# Sequence changes in a 76-residue minibinder against a Colossusvirus aminoacyl-tRNA hydrolase

The target is aminoacyl-tRNA hydrolase from Colossusvirus; the sequence shown may be one domain of it.

Target sequence: MTPIPTDLTCFQLVRIDLASLNPGKGMAQTNHVGSKLVYDSRKWDPMQTAWVEMWLEEADGFGTVFTYGATLEQMRAAVMLGKAVGTPAAIINDPTYPLRDGATLHSLSLETAAYVFGSRAVIMPLMKLLGLEWHP

Starting binder sequence: DYDDLYGRRMVNFLKTLYDYMKKHGKDDKEFAERILEVAEDIFEVFKEELDLSPEFLEELRRELDAMRRFIRRRFR

Predicted structure:
């Protein structure tokens, strides 16, 4: 028998260190996080898949999300620590992120966002350690 | 067995935090102390929620003690 957390939360991290970032790109990246979390959850073991189903039922289609701004290094650390403590976590790679270099627009593959998903009691101390931007 | 799975995972997590402390807290006492605080906070959560055996609780306490000794020796 495996305990099911009652404080399930998606901790989404969005890059704040991209030179061409704007609010629209940031919001698009958070949309990717939500989609990727649900998509990935179908591949997890059944217990953790059930966590996402419980989380989605909280508000009839979505659950609690805390959003943090992070550098790439912070985002990688958050995912590494989340995985180490046993919570689902992943970096979202956007294969076609647009970057402007003068008059030229480039399309690059970048690590743009991430999630760490699980019990708030377990994950919140990890987020505090990293000194992330935003959330409260 | 649930105890073996969760106990080993939690011990490995504290070892991971200790490695993180050695790499990123070796020249920053305040940060090393914050890593220790996180380890202590999560240990209390594990104690309350996971019903770990006395053997695993002792292993976890040993990892916490190792972090405490590292800070003492590194910064004194």
């Amino acid at each position: 028998m495996t305990p099911i957390p009652t404080d399930l939360t998606c901790f989404q991290l969005v890059r704040i260190d991209l030179a061409s970032l704007n609010p629209g790109k940031g919001m698009a990246q958070t949309n990717h996080v939500g989609s990727k979390l649900v998509y990935d959850s179908r591949k997890w073991d059944p217990m953790q898949t059930a966590w996402v189903e419980m989380w989605l039922e909280e508000a009839d289609g979505f659950g609690t999300v805390f959003t943090y701004g992070a550098t790439l290094e912070q985002m990688r650390a958050a995912v590494m620590l989340g995985k180490a403590v046993g919570t689902p976590a992943a970096i979202i790679n956007d294969p076609t992120y647009p970057l402007r270099d003068g008059a030229t627009l480039h399309s690059l593959s970048l690590e743009t966002a991430a999630y760490v998903f699980g019990s708030r009691a377990v994950i919140m101390p990890l987020m505090k350690l990293l000194g992330l931007e935003w959330h409260p | 067995d649930y105890d073996d799975l969760y106990g080993r995972r939690m011990v490995n997590f504290l070892k991971t935090l200790y490695d993180y402390m050695k790499k990123h807290g070796k020249d920053d006492k305040e940060f090393a102390e914050r890593i220790l605080e996180v380890a202590e906070d999560i240990f209390e959560v594990f104690k309350e929620e996971l019903d770990l055996s006395p053997e695993f609780l002792e292993e976890l306490r040993r990892e916490l003690d190792a972090m405490r000794r590292f800070i003492r020796r590194r910064f004194r």

All structures and binding outcomes below are computational estimates drawn from predicted interfaces; none has been measured.

## 1. R to Q at position 9 with T to V at position 16

R to Q at position 9 together with T to V at position 16 may render the binder more potent at binding the target than the starting design. Both residues lie on the binder's helix 1. R9 rests against the target's V85, and Q9 keeps that contact while also reaching G86. T16 sits against the target's A84; V16 holds A84 and adds M80. Elsewhere, the binder's Y2 loses its packing on M1. A plausible reason is that V, lacking the hydroxyl of T, suits the nonpolar surface of M80 and A84 better, but the mutations are made together and their shares cannot be separated. The double variant becomes the working design.

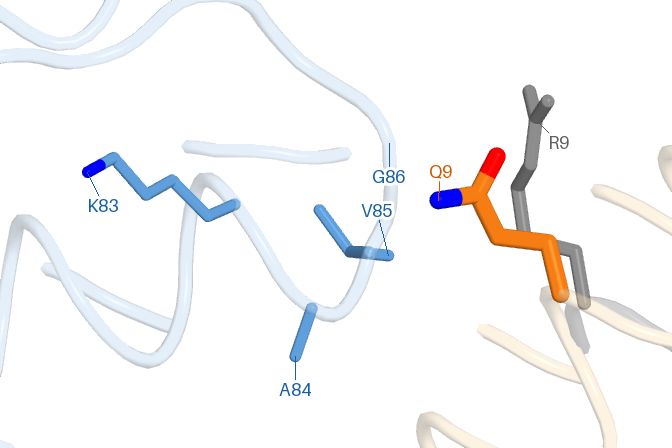
Close-up of R to Q at position 9, with the old side chain in gray, the new one in orange and target residues K83, A84, V85 and G86 in blue. These views use one predicted model apiece and draw its polar contacts as dashes; the text follows the consensus of the predictions, so the two can differ.

## 2. V to A at position 45

The V to A variant's engagement with the target likely fades, and by a large margin. V45 lies on the binder's helix 2, where it makes only marginal contact with A121 and V122 on the target. A45 has no lasting contact with the target at all. The shorter side chain probably gives up nonpolar contact at this spot, although so light a touch does not fully account for so large a predicted loss. The working design keeps V45.

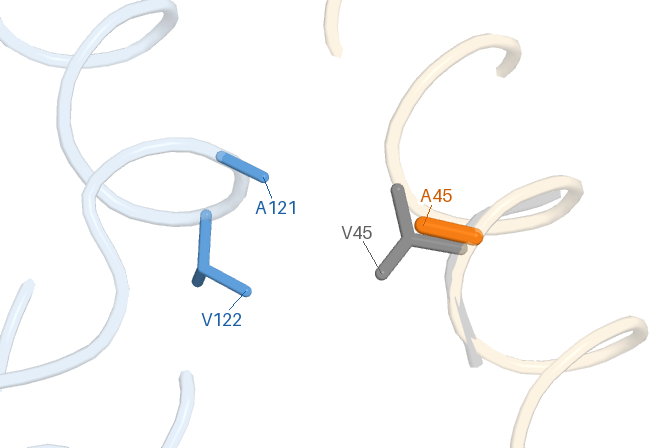
Close-up of V to A at position 45, with target residues A121 and V122.

## 3. M to I at position 10

Following M to I at position 10, this binder is predicted to bind the target about as tightly as the working design. Position 10 is on helix 1, but neither M10 nor I10 has a stable contact with the target. The mutation exchanges one nonpolar side chain for another away from the interface, which probably explains why so little changes. M10 stays in the working design.

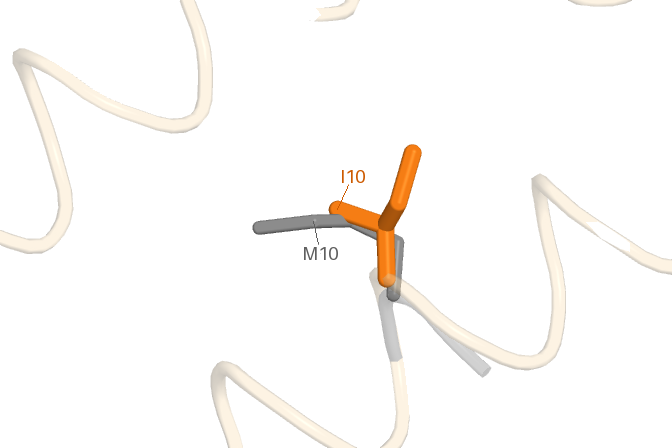
Close-up of M to I at position 10, where no target residue is close enough to be drawn.

## 4. I to A at position 35

The predicted effect of I to A at position 35 on binding, judged against the working design, is an improvement. I35, on helix 2, packs against the target's L129, whereas A35 only grazes it. Elsewhere, the binder's I42 now packs on P125. The direct contact shrinks, so the contacts at position 35 do not explain the gain. One possibility is that the smaller side chain relieves crowding and lets neighbors such as I42 settle better. A35 is carried forward in the working design.

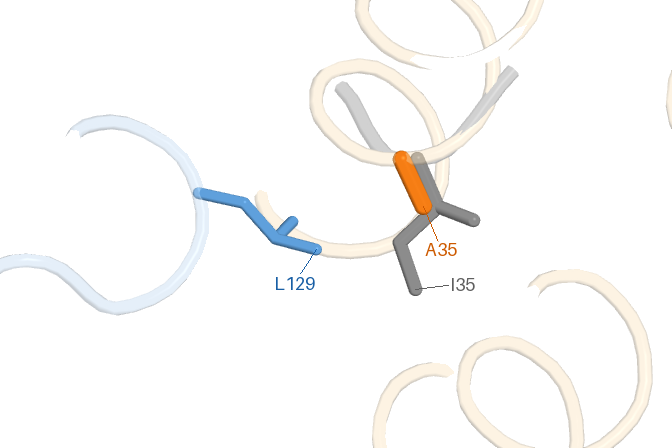
Close-up of I to A at position 35, with target residue L129.

## 5. E to I at position 49

The binder is changed by E to I at position 49, near the end of helix 2. What follows for binding is expected to be no net effect. E49 lies at the margin of the interface, just reaching T2 in a loop of the target, and I49 does much the same. Replacing a charged side chain with a nonpolar one probably matters little where contact is this slight. The working design retains E49.

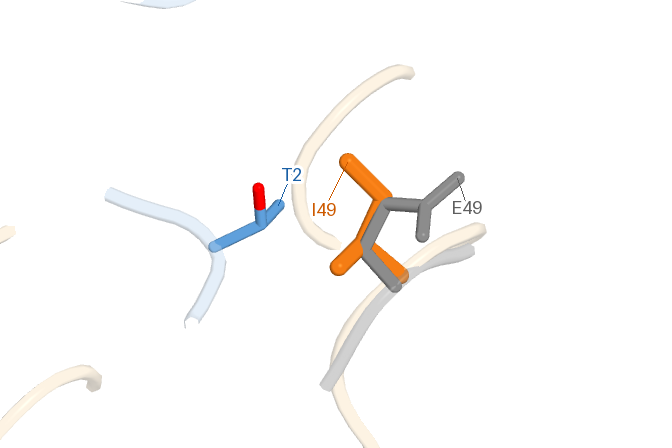
Close-up of E to I at position 49, with target residue T2.

## 6. V to A at position 45, in the current working design

V to A at position 45 may render the binder less potent at binding the target than the working design, which now carries A35. Here V45 packs firmly on the target's A121, and A45 loses that contact. The binder's Y2 regains packing on M1, but this does not offset the predicted loss. As before, the likely reason is the smaller nonpolar surface that A offers. V45 remains.

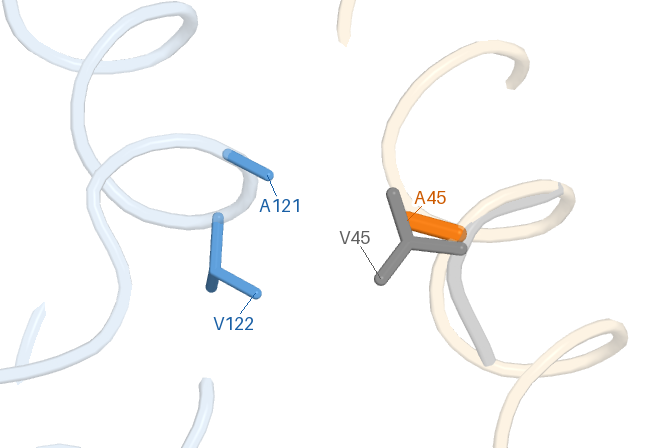
Close-up of V to A at position 45 in the updated design, with target residues A121 and V122.

## 7. Y to A at position 6 with V to A at position 45

The engagement of the variant carrying Y to A at position 6 and V to A at position 45 likely fades. Y6, on helix 1, packs on the target's M1, and V45, on helix 2, packs on A121; neither replacement keeps a stable contact. V16 regains packing on M80. The loss of nonpolar surface at position 45 probably contributes, since that mutation alone is also predicted to weaken binding. What the Y6 mutation adds is unresolved. Neither mutation enters the working design.

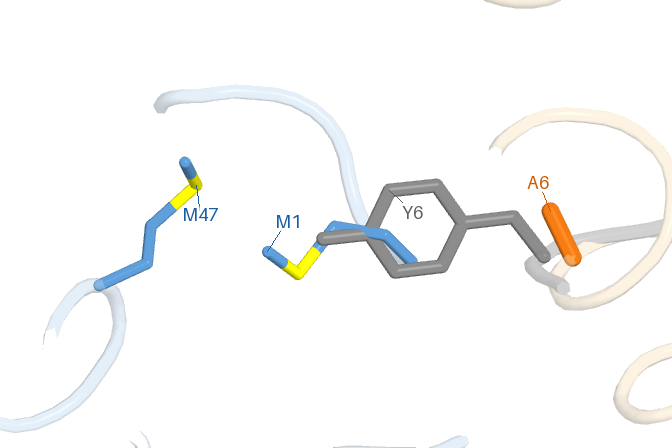
Close-up of Y to A at position 6, with target residues M1 and M47.

## 8. V to S at position 45

Following V to S at position 45, this binder is predicted to bind the target less tightly than the working design. V45 packs on A121, while S45 has no stable contact with the target. Y2 gains packing on M1 and V16 gains packing on M80, but I42 loses P125. S is both smaller and more polar than V, so it is probably a poor partner for the nonpolar A121. The working design still carries V45.

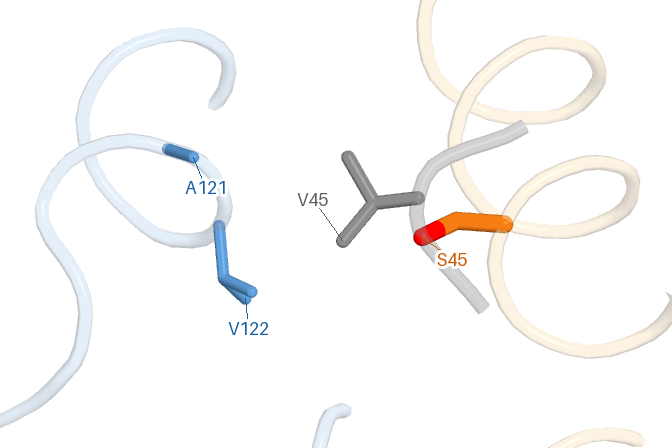
Close-up of V to S at position 45, with target residues A121 and V122.

## 9. V to A at position 38

The predicted effect of V to A at position 38, judged against the working design, is an improvement. This helix 2 residue packs on the target's P125 both before and after the mutation. The differences appear around it: Y20 gains L81, R34 gains L129 and D41 gains P125. A smaller side chain may let the helix sit more favorably against the target, though that is an inference from the neighboring contacts. A38 joins the working design.

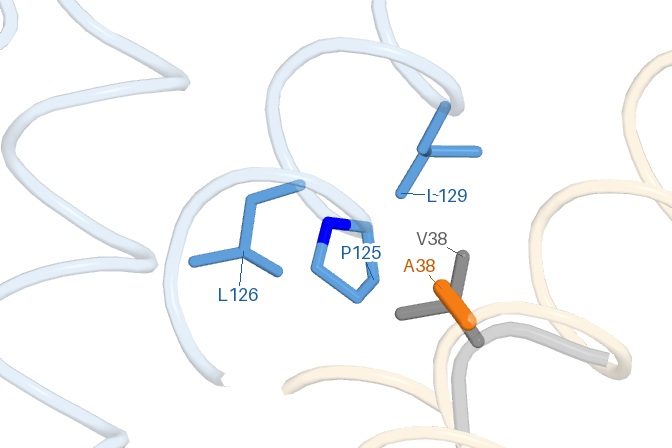
Close-up of V to A at position 38, with target residues P125, L126 and L129.

## 10. D to E at position 41

The binder is changed by D to E at position 41, on helix 2. What follows for binding is, by prediction, no net effect. D41 packs on the target's P125, and so does E41. Y6 loses its packing on M1, apparently without cost. The two side chains carry the same negative charge and differ only modestly in length, which probably explains the similar outcome. D41 stays.

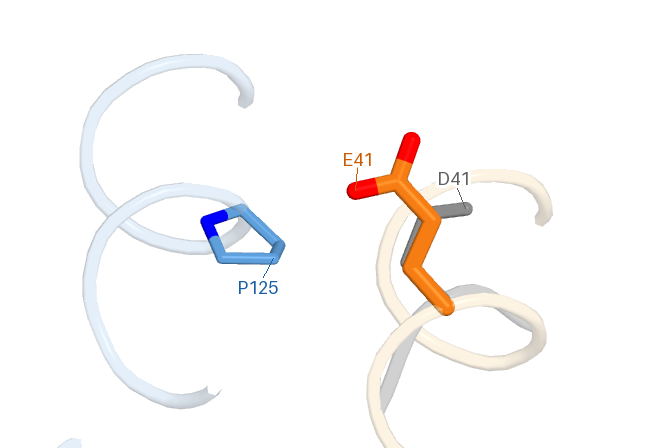
Close-up of D to E at position 41, with target residue P125.

## 11. F to Y at position 31 with D to G at position 41

F to Y at position 31 together with D to G at position 41 may render the binder far less potent at binding the target than the working design. Both positions are on helix 2, where F31 packs on L129 and D41 on P125. The variant's predicted complex is too uncertain for its contacts to be read. Y places a polar hydroxyl near a nonpolar partner, and G removes the side chain that meets P125; either change could contribute, and the pair cannot be untangled. The working design is unchanged.

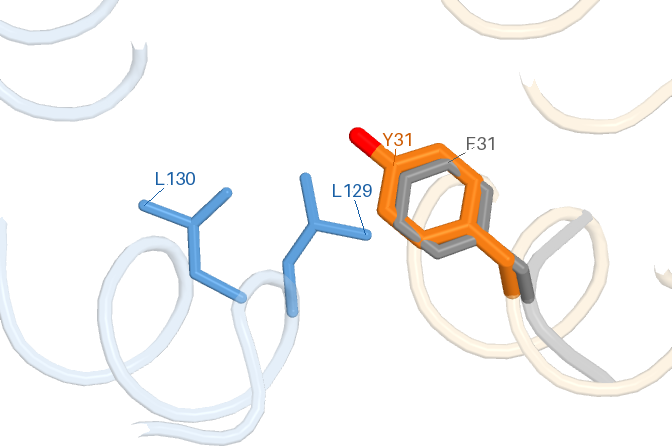
Close-up of F to Y at position 31, with the variant laid onto the earlier design's pose and target residues L129 and L130 shown.

## 12. Y to D at position 20

The Y to D variant's engagement with the target likely fades, and severely. On helix 1, Y20 packs among the target's A77, M80, L81 and L130. With D20, no reliable placement of the binder is predicted, so there are no new contacts to compare. The likely reason is that D replaces a large aromatic ring with a small, charged group facing a nonpolar surface. Y20 is kept.

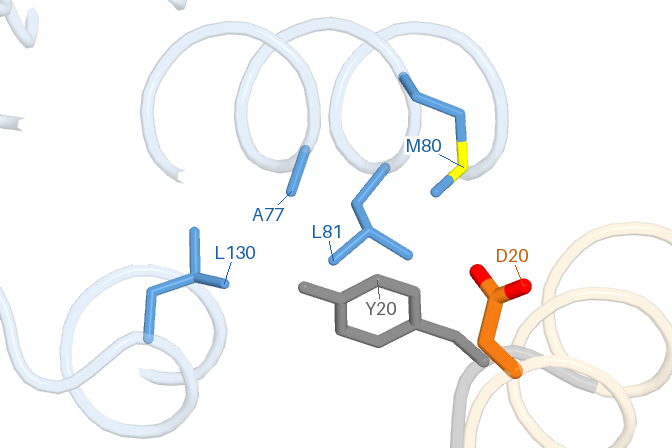
Close-up of Y to D at position 20, with the variant laid onto the earlier design's pose and target residues A77, M80, L81 and L130 shown.

## 13. F to L at position 13

Following F to L at position 13, this binder is expected to bind the target less tightly than the working design. F13, on helix 1, packs on A84, V85 and L126; L13 keeps the first two but loses L126. Y20 also loses L81. Several contacts appear in exchange: Y2 packs on M47, L17 packs on L81, and the N12 side chain hydrogen-bonds to the backbone of A84. These do not make up the predicted loss, perhaps because L lacks the broad aromatic ring of F. F13 remains.

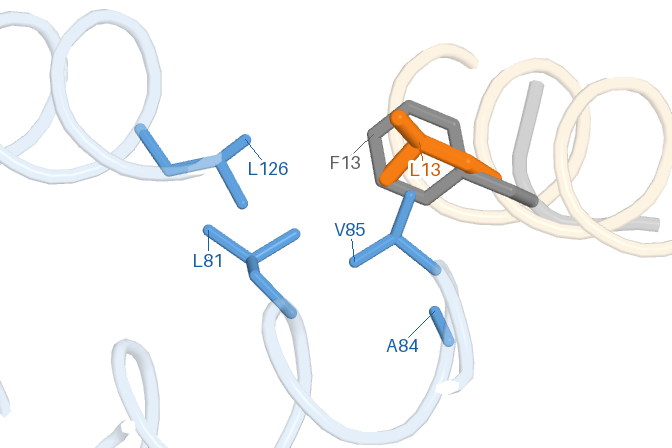
Close-up of F to L at position 13, with target residues L81, A84, V85 and L126.

## 14. L to V at position 57

The predicted effect of L to V at position 57, judged against the working design, is neutral. This residue is on helix 3, and neither L57 nor V57 has a stable contact with the target. Y6 loses its packing on M1, with no evident penalty. A modest change in nonpolar size, away from the interface, probably has little influence on binding. L57 is retained.

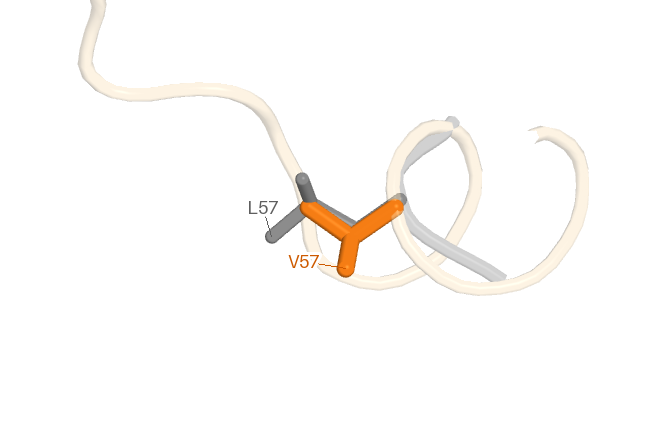
Close-up of L to V at position 57, where no target residue is close enough to be drawn.

## 15. E to I at position 49, in the current working design

The binder is changed by E to I at position 49, now in the design carrying A38. What follows for binding is again predicted to be no net effect. E49 lightly touches P3 in the target's loop, while I49 lightly touches M1, T2 and P3. The added contacts are all slight, which is probably why the nonpolar side chain brings no advantage. E49 stays.

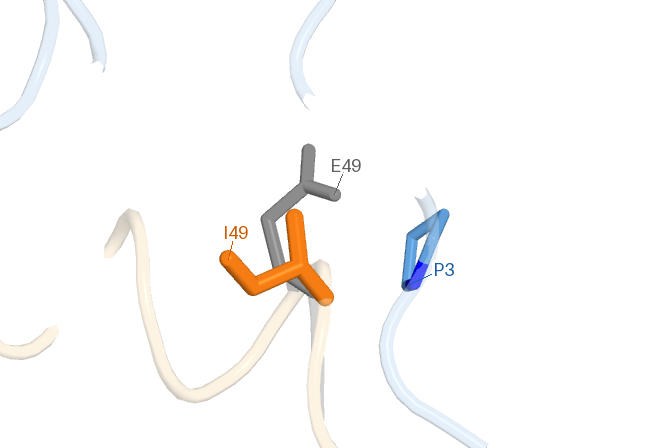
Close-up of E to I at position 49 in the updated design, with target residue P3.

## 16. Y to L at position 6 with A to L at position 35

Y to L at position 6 together with A to L at position 35 may render the binder far less potent at binding the target than the working design. Y6 packs on M1 from helix 1, and A35 lightly touches L129 from helix 2. The variant yields no trustworthy complex from which to read contacts. L35 restores bulk where a smaller side chain is predicted to help, so crowding is a possible cause, but the loss of the Y6 ring may also matter. Y6 and A35 are both kept.

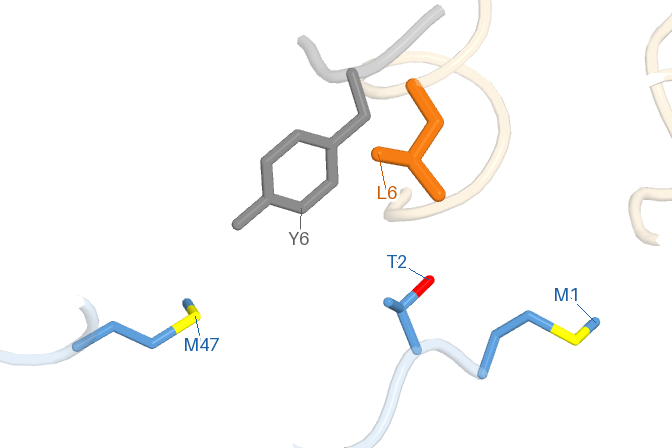
Close-up of Y to L at position 6, with target residues M1, T2 and M47.

## 17. F to M at position 13

The F to M variant's engagement with the target likely fades by a large margin. F13 packs on A84, V85 and L126, while M13 holds only A84 and V85. Y20 gains packing on L129, which does not compensate. M is nonpolar but has no aromatic ring, and that probably leaves the surface near L126 less well covered. F13 stays in the working design.

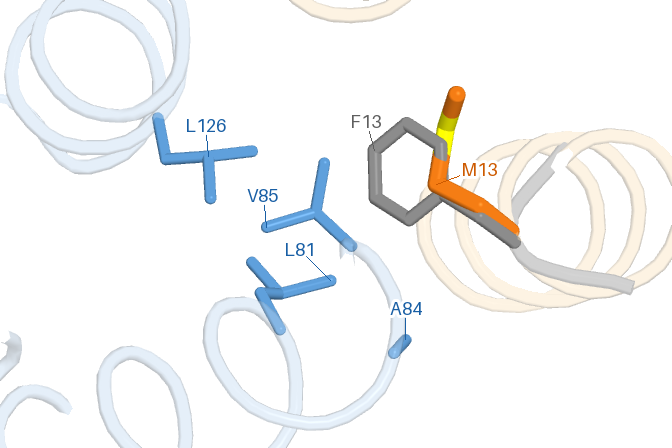
Close-up of F to M at position 13, with target residues L81, A84, V85 and L126.

## The final design

The best design overall is the working design carried from variant 9. It differs from the start by Q9, V16, A35 and A38, and its predicted binding is far better.

Final binder sequence: DYDDLYGRQMVNFLKVLYDYMKKHGKDDKEFAERALEAAEDIFEVFKEELDLSPEFLEELRRELDAMRRFIRRRFR

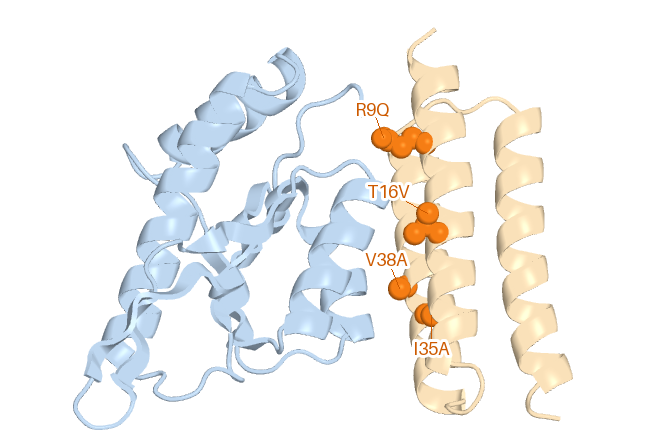
The whole final complex, with the target in pale blue, the binder in pale orange and the side chains that differ from the start as orange spheres.

## What this target wants from a binder

The predictions favor a largely nonpolar face built from the binder's helices 1 and 2. On helix 1, position 13 calls for F: L and M both keep A84 and V85 but lose L126, and both are predicted to weaken binding. Position 20 favors a large aromatic side chain among A77, M80, L81 and L130, and a small acidic one should be avoided there. V16 suits A84, although its benefit was seen only alongside Q9.

On helix 2, position 45 needs a nonpolar side chain larger than A to hold A121; A and S are both predicted to be worse. Positions 35 and 38 favor the small side chain of A, even though the direct contacts do not show why. Returning bulk to position 35 looks risky, but that rests on a variant that also changed Y6. F31 and D41 are best kept together, since changing both is predicted to be very costly and the blame cannot be assigned; at position 41 alone, E serves as well as D.

Contact with M1 through Y6 appears less critical, as it disappears in two neutral variants, yet replacing Y6 was only tried alongside other mutations. Positions 10, 49 and 57 tolerate the nonpolar replacements tried, and offer little to gain from them.